The surface covered by this nanobody lies on a cyclophilin-like domain-containing protein from Chitinophaga. Built from strands and neighbouring loops, it mixes nonpolar side chains, among them isoleucine, methionine and proline, with accessible backbone groups, a threonine, a glutamine and an arginine.

The target sequence is: MSTVTIIAGIPCKPFDRQKAESGAPVISRNALRLVDFYFFNTHDDQPLYGQLQGDYCPRRYTETGKYFTDGSDSEYDLFIMPTTTTMYCSVYLEDGRFITGNTLYETREQAESDLVDGSWVGEVKFNI

The starting nanobody is: EVQLVESGGGLVQAGGSLRLSCVASGITFYDGPNAWYRQPPGNERDWVATIFDGATYYADSVKGRFTVSRDNAKNTLYLQMNSLEPEDTATYYCWDLYNNIWGQGTLVTVSS

A model of the two together, with the target as the first chain:
């Protein structure tokens, strides 16, 4: 179970490079948006360059989004904000129960194209 | 020019209700985090409620009594405050995280 840090009331998870590169919004402990970042593939203990909103130049971070290399907390430490993603599936009624299809689609149109008689499109929301 | 303007504050008796509004101009309240904070007299500013990406979050002290919502068509953030208590007395501020913009505040006074 991931550790959660509350920032401006939002339950944020530890910084994750893969999630950030996939577009997950990133916020600092002092509630500034990470505007841009870049990873340098070097033998550096601070390979992440990140620019917080309002900064004129980027700051350097460890691979895990920590500002200090000794593990101390900083107001500039980075976190992944939760994202709600909507996916779509077929839904049908069977013996008085709602049953969903096994396939989740990224768009409503995709789900609609695969409906069979007696089914309709349902929405499934995920928090990550 | 970017601006957030709060309204709806006033004097209310304990147990009463108020609805605060925050109208944005120069930016849009769209999918970004927006929040209400309050500053009780003589104290630090405290987080109250946040709306982000279809989810709402509340401080424990207001959970179940306050509701945050956003009307994107009117570019307005709302705070519905029910079952008000004297400790809710504070200046309430609207905040937009992505632009780091605060409103001027609206005073809420809850009398016993």
């Amino acid at each position: 179970m991931s550790t959660v840090t509350i920032i401006a009331g939002i339950p944020c998870k530890p910084f994750d490079r893969q999630k950030a590169e996939s577009g997950a919004p990133v916020i600092s402990r002092n509630a500034l948006r990470l505007v841009d970042f870049y990873f340098f593939n070097t033998h550096d203990d601070q390979p992440l360059y990140g620019q917080l909103q309002g900064d004129y130049c980027p700051r350097r971070y460890t691979e895990t989004g920590k500002y200090f290399t000794d593990g101390s907390d900083s107001e500039y430490d980075l976190f992944i904000m939760p994202t709600t993603t909507t996916m779509y599936c077929s839904v049908y009624l069977e013996d008085g129960r709602f049953i969903t299809g096994n396939t989740l689609y990224e768009t409503r149109e995709q789900a609609e194209s695969d409906l069979v008689d007696g089914s309709w499109v349902g929405e499934v929301k995920f928090n990550i | 020019e970017v601006q957030l303007v709060e309204s709806g504050g006033g004097l209310v008796q304990a147990g009463g209700s108020l609805r605060l509004s925050c109208v944005a101009s120069g930016i849009t309240f769209y999918d970004g985090p927006n929040a209400w904070y309050r500053q009780p007299p003589g104290n630090e500013r405290d987080w109250v409620a946040t709306i982000f990406d279809g989810a709402t979050y509340y401080a424990d002290s207001v959970k179940g009594r306050f509701t945050v919502s956003r009307d994107n068509a009117k570019n307005t953030l709302y705070l519905q405050m029910n079952s008000l208590e004297p400790e809710d007395t504070a200046t309430y501020y609207c905040w937009d995280l992505y632009n780091n913009i605060w409103g001027q505040g609206t005073l809420v006074t809850v009398s016993s």

All structures and binding changes here come from a computer model's assessment of each variant, not from measurement. Residues are numbered sequentially along each chain, not by an antibody scheme.

At the outset, the binder's framework residue W47, CDR1 residue P33 and CDR2 residues T50, F52 and Y57 cover the target's A8 to P11 stretch and M81, while binder D53 hydrogen-bonds to target T84. From CDR3, W95 meets target A8 and A31, L97 meets target I27, and Y98 reaches target R33 and Q53. Each mutant is made from, and compared with, the current lead, initially this starting design.

The first mutant combines Y57F and Y98R. Binder Y57 rests on target G9 and P11, while Y98 lies against target R33 and hydrogen-bonds through its backbone to target Q53. The mutant is predicted to bind far worse. No reliable pose emerges, so its contacts are unknown. An arginine beside target R33 could bring like charges together, though loss of the hydroxyl at 57 may also matter.

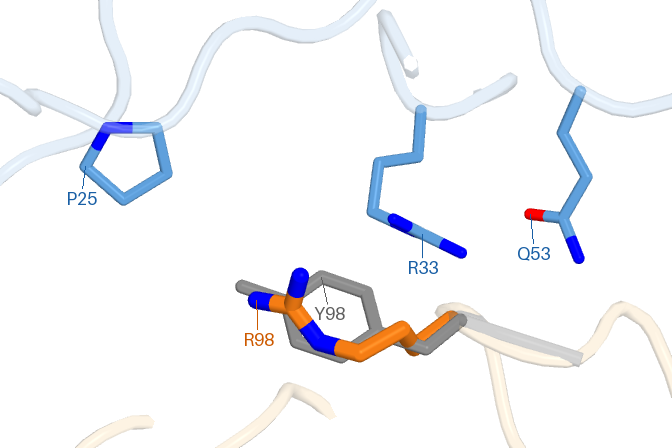
Y98R is overlaid on the earlier pose near target P25, R33 and Q53, with the old side chain gray, the new one orange and target residues blue. The close-ups each come from a single predicted structure, whose polar contacts are dashed; the text goes by what most predictions agree on, which may be fewer bonds.

F52I and Y98L replace two aromatic rings with aliphatic groups, where F52 touches target M81 and Y98 touches target R33. Predicted affinity decreases sharply. Again the binder cannot be placed with confidence. Hydrophobic character alone seems insufficient at one or both sites.

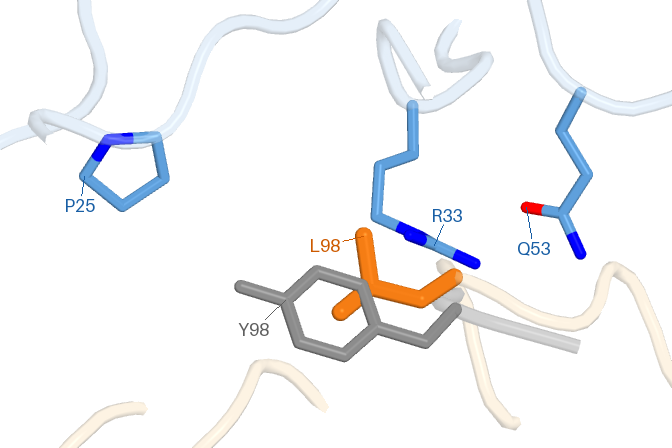
Y98L is superimposed on the earlier pose beside target P25, R33 and Q53.

P33G and L97H alter the binder's proline over target I10 and M81 and its leucine against target I27. The pair is predicted to weaken binding, and the bound arrangement becomes uncertain. Glycine may loosen CDR1, and histidine may be too polar for a site next to isoleucine.

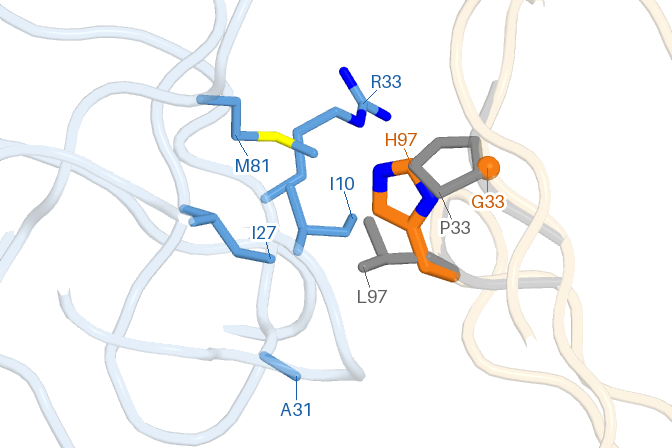
L97H and P33G are laid onto the earlier pose among target I10, I27, A31, R33 and M81.

Y98D, made alone, puts a small acid in place of the tyrosine lying against target R33. Predicted affinity increases, and this mutant becomes the current lead. D98 forms a salt bridge with target R33 and keeps the backbone hydrogen bond to target Q53. Binder L97 now touches that arginine too, although W47 loses a hydrogen bond to the backbone of target A8. The likely lesson is that the arginine is better served by an opposite charge than by a ring.

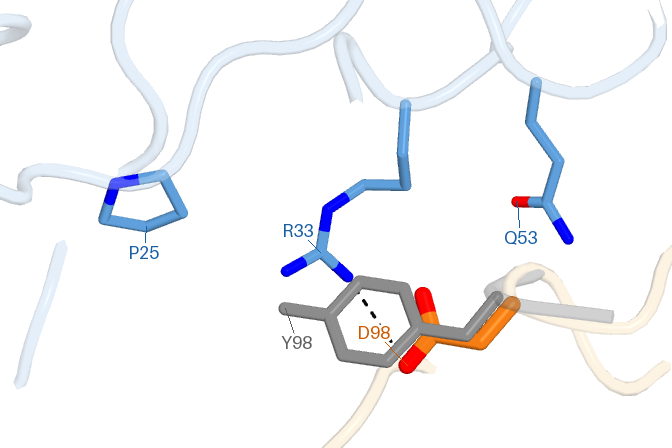
Y98D is shown with target P25, R33 and Q53.

P33R and T50N change two binder residues in contact with target I10, of which T50 also hydrogen-bonds to the backbone of target A8. Predicted affinity is much lower, with no dependable pose. A long cation and a polar amide are probably poor neighbours for the isoleucine, and asparagine may not reproduce the geometry of the threonine's hydrogen bond.

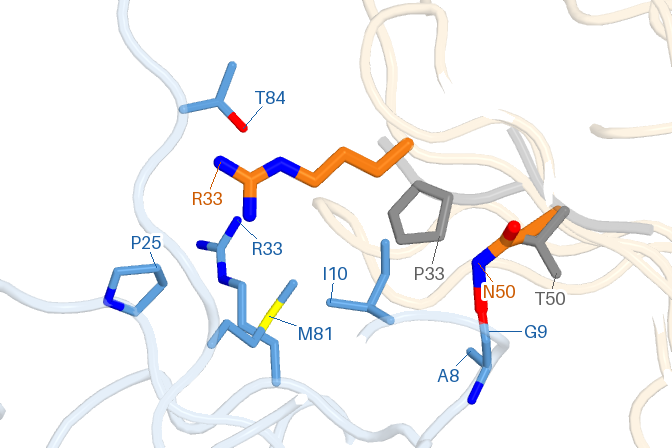
T50N and P33R appear near target A8, I10, R33 and M81.

P33G is next paired with Y57K, replacing the proline on target I10 and the tyrosine over target G9 and P11. This mutant is predicted to bind much worse, and its placement is unresolved. Glycine and proline on the target offer a shallow surface that plausibly suits a flat ring more than a flexible lysine, but added freedom in CDR1 could contribute.

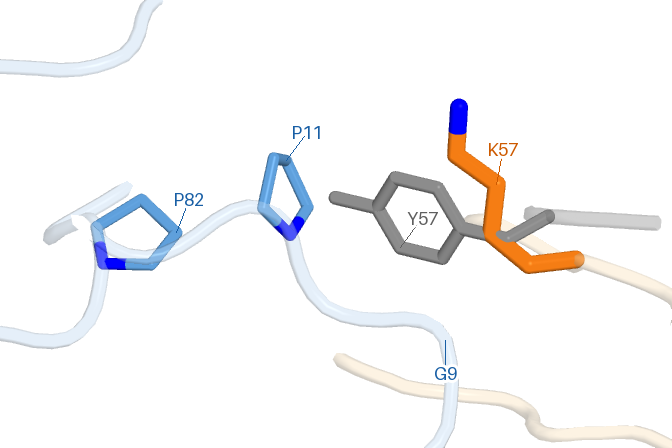
Y57K is shown beside target G9, P11 and P82.

A55L and N100Q lengthen two peripheral binder residues: A55 only grazes target N127, and N100 has no lasting partner. Together they are predicted to strengthen binding, and both join D98 in the current lead. L55 settles against target T84, while Q100 hydrogen-bonds to the backbone of target A31 and touches target L32. Extra reach appears to extend the interface, though the gain cannot be assigned to either substitution.

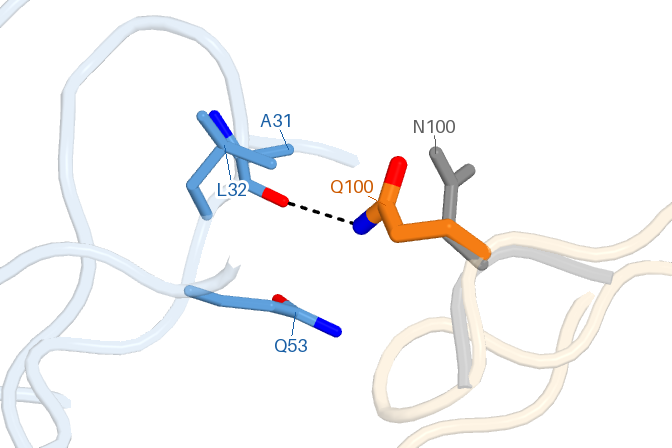
N100Q is shown with target A31, L32 and Q53.

G32N and F52L affect a binder glycine that brushes target R33 and the phenylalanine now lying on target I10 and M81. Predicted affinity decreases. The asparagine still scarcely meets the arginine, L52 keeps the ring's partners and adds target P82, and binder D53 loses its hydrogen bond to the backbone of target T84. These contacts do not clearly explain the result; one possibility is that CDR1 needs a backbone shape easiest for glycine.

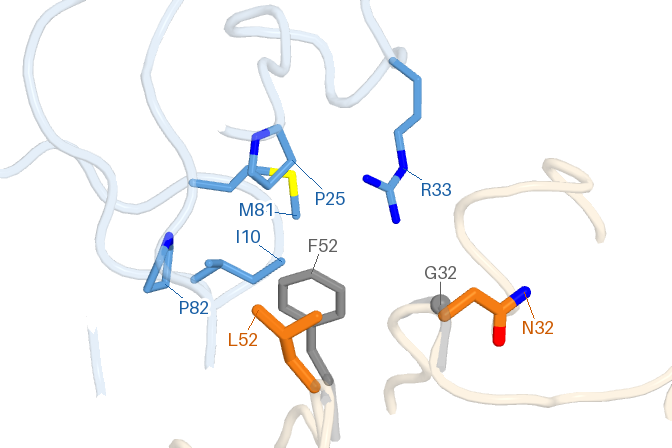
F52L and G32N appear among target I10, R33, M81 and P82.

P33A trims the binder's proline on target I10, while D98Y restores tyrosine in place of the aspartate paired with target R33. The combination is predicted to weaken binding greatly. A33 hardly reaches the isoleucine. Y98 touches the arginine, but the salt bridge and the hydrogen bond to target Q53 are gone, and binder L97 loses hold of target R33. Since Y98D helped alone, its reversal probably accounts for at least part of the loss.

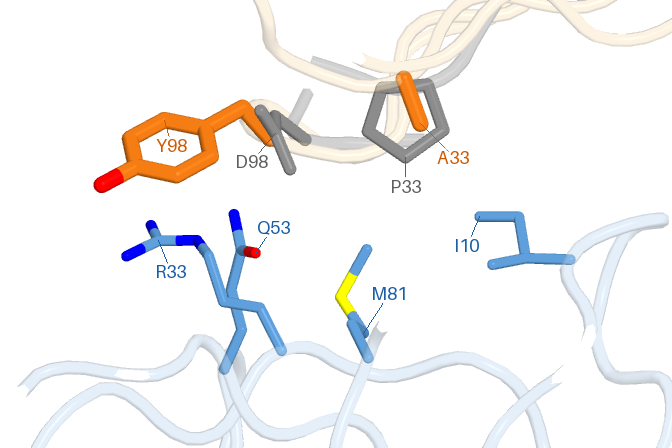
D98Y and P33A are shown with target I10, R33, Q53 and M81.

L55R, L97V and D98T come together. In the current lead, L55 touches target T84, L97 spans target I27 and R33, and D98 holds the salt bridge. Predicted affinity is far lower, and no trustworthy pose remains. Removing the acid is a likely cause, although the shorter valine and the added positive charge may share responsibility.

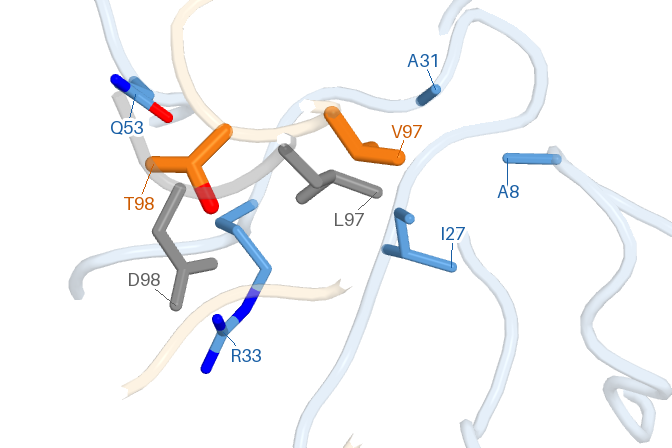
L97V and D98T appear near target I27, A31, R33 and Q53.

Y30E, F52L and G54D add acids at two binder positions without persistent target contacts and again exchange the ring on target I10 and M81 for leucine. The mutant is predicted to bind better, and all three substitutions are carried forward. L52 keeps both partners, L52 and L55 reach target P82, and Y57 gains target I10. Meanwhile D53 loses its bond to the backbone of target T84, and L97 eases away from target I27 and R33. E30 and D54 find no steady partner. Because F52L gives the same contacts in the unfavorable G32N mutant, they alone cannot explain the gain, and the accompanying substitutions seem to matter.

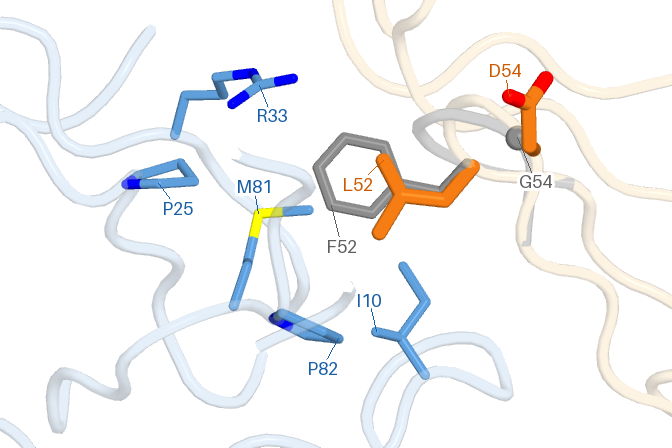
F52L and G54D are shown with target I10, R33, M81 and P82.

T50R and L97T replace the threonine that engages target A8 and I10 and a leucine now only skimming target I27, A31, R33 and Q53. Predicted affinity decreases steeply, leaving no credible pose. Arginine is probably too large for a position so close to the target's backbone, though the effect of L97T cannot be separated.

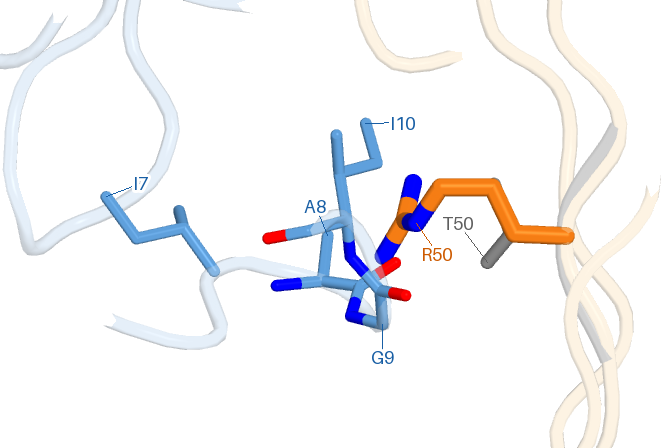
T50R is overlaid on the earlier pose beside target I7, A8, G9 and I10.

P33N and D98G exchange the binder's proline on target I10 and its aspartate bridging to target R33. This mutant is predicted to bind far worse. G98 keeps only faint contact with target R33 and Q53, and N33 merely brushes target M81. Binder L52 and Y57 both lose target I10, and L52 also loses target M81, suggesting that the nonpolar patch is disturbed along with the charge pair.

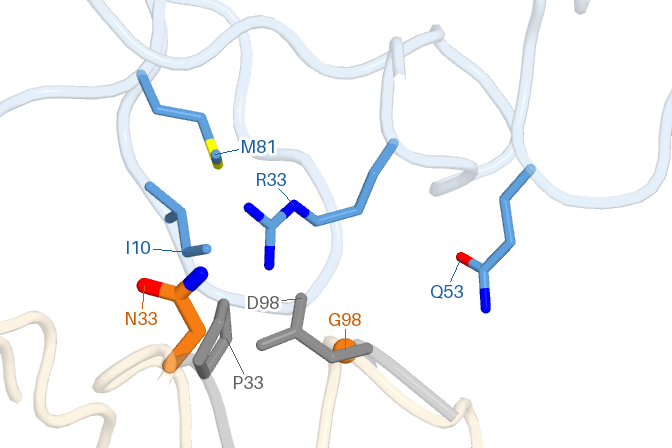
D98G and P33N appear with target I10, R33, Q53 and M81.

T50S removes a methyl group from the threonine beside target A8 and I10, and L52F returns a ring where leucine covers target I10, M81 and P82. Predicted affinity is lower. S50 preserves the hydrogen bond to the target's backbone, and F52 touches target P25, M81 and P82, but neither holds target I10. Binder W47 also slips off target A8. Poorer coverage of the isoleucine is a reasonable explanation.

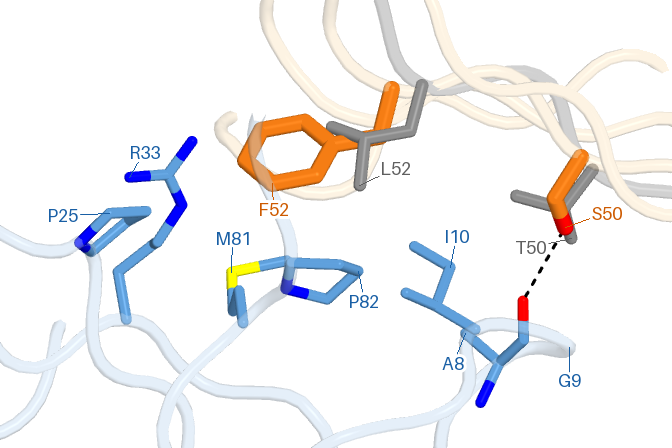
L52F and T50S are shown among target A8, I10, P25, M81 and P82.

P33A and L55I modify the proline on target I10 and the leucine that now sits against target P82 and N127. Predicted affinity is essentially unchanged, so the current lead stays. A33 only grazes target I10 and R33, I55 retains just target N127, and L97 regains target R33. Alanine thus seems tolerable at 33, which points further toward D98Y as the main liability when those two were combined.

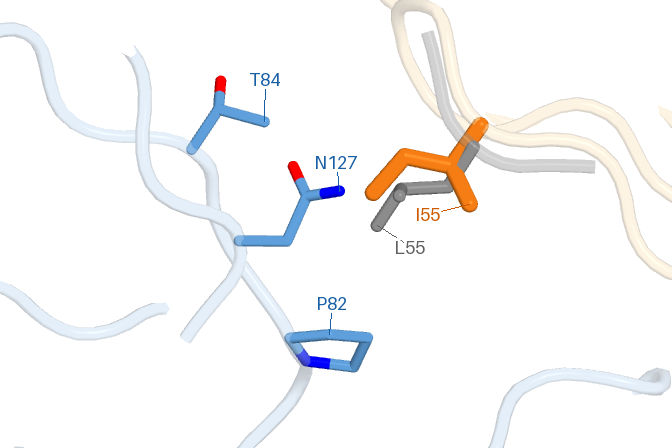
L55I is shown beside target P82, T84 and N127.

Y57L and D98Y replace the ring spread over target G9, I10 and P11 and the acid paired with target R33. They are predicted to weaken binding severely, and the pose is too uncertain to read. Tyrosine cannot supply the salt bridge, and leucine may cover the shallow patch less fully than a ring.

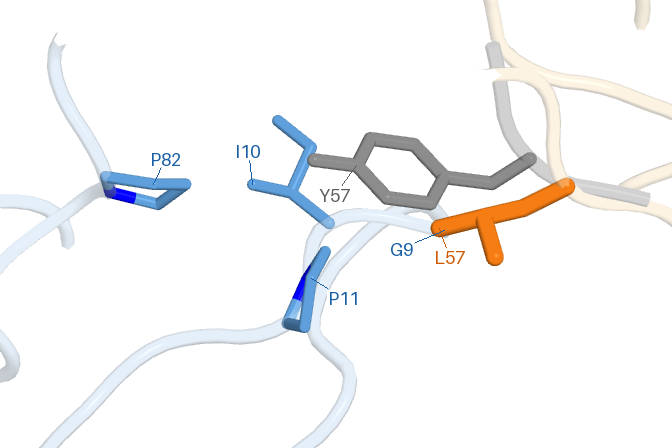
Y57L appears with target G9, I10, P11 and P82.

D53Y and L55M both lie in CDR2, where D53 hydrogen-bonds to target T84 and L55 touches target P82 and N127. Predicted affinity is higher, and both are kept. Y53 hydrogen-bonds to target T83 and lies against target T83 and T84. M55 retains the leucine's partners and adds target T83, and the backbone of binder G32 gains a hydrogen bond to target R33. Threonines offer both a hydroxyl and a methyl group, which may suit a tyrosine and a pliable methionine, though their separate contributions are unknown.

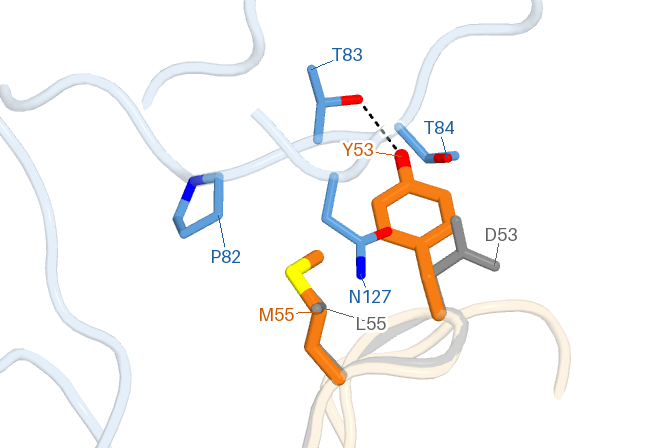
L55M and D53Y are shown with target P82, T83, T84 and N127.

This mutant is the best design overall and is predicted to bind far better than the starting nanobody. It carries Y30E, F52L, D53Y, G54D, A55M, Y98D and N100Q.

Its sequence is: EVQLVESGGGLVQAGGSLRLSCVASGITFEDGPNAWYRQPPGNERDWVATILYDMTYYADSVKGRFTVSRDNAKNTLYLQMNSLEPEDTATYYCWDLDNQIWGQGTLVTVSS

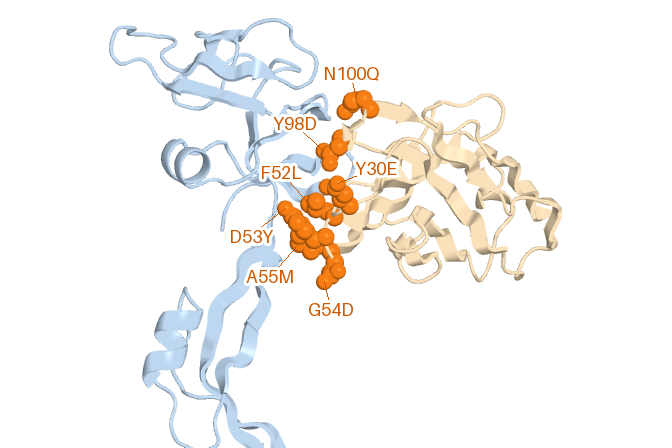
The whole final complex has the target in pale blue and the binder in pale orange, with side chains that differ from the start as orange spheres.

The predictions favor, most clearly, an aspartate at binder position 98 facing target R33. It is the only substitution shown to help on its own, and every mutant that removes it, always alongside other changes, is predicted to bind far worse.

They also favor close, largely nonpolar coverage of target A8 to P11, M81 and P82. On the binder this means threonine at 50, supplying both a hydrogen bond and contact with target I10, tyrosine at 57, and proline at 33, where alanine appears tolerable. Leucine at 52 is favored in the company of E30 and D54. Binder W47 and W95 flank target A8 but are never varied. Around this core, longer side chains are favored: tyrosine at 53 and methionine at 55 for target P82 to T84 and N127, and glutamine at 100 for target A31 and L32.

On the evidence of combined substitutions, the predictions disfavor positive charges at binder positions 33, 50, 55, 57 and 98, glycine or asparagine at 33, asparagine or serine at 50, asparagine in place of G32, and shorter or more polar replacements for L97.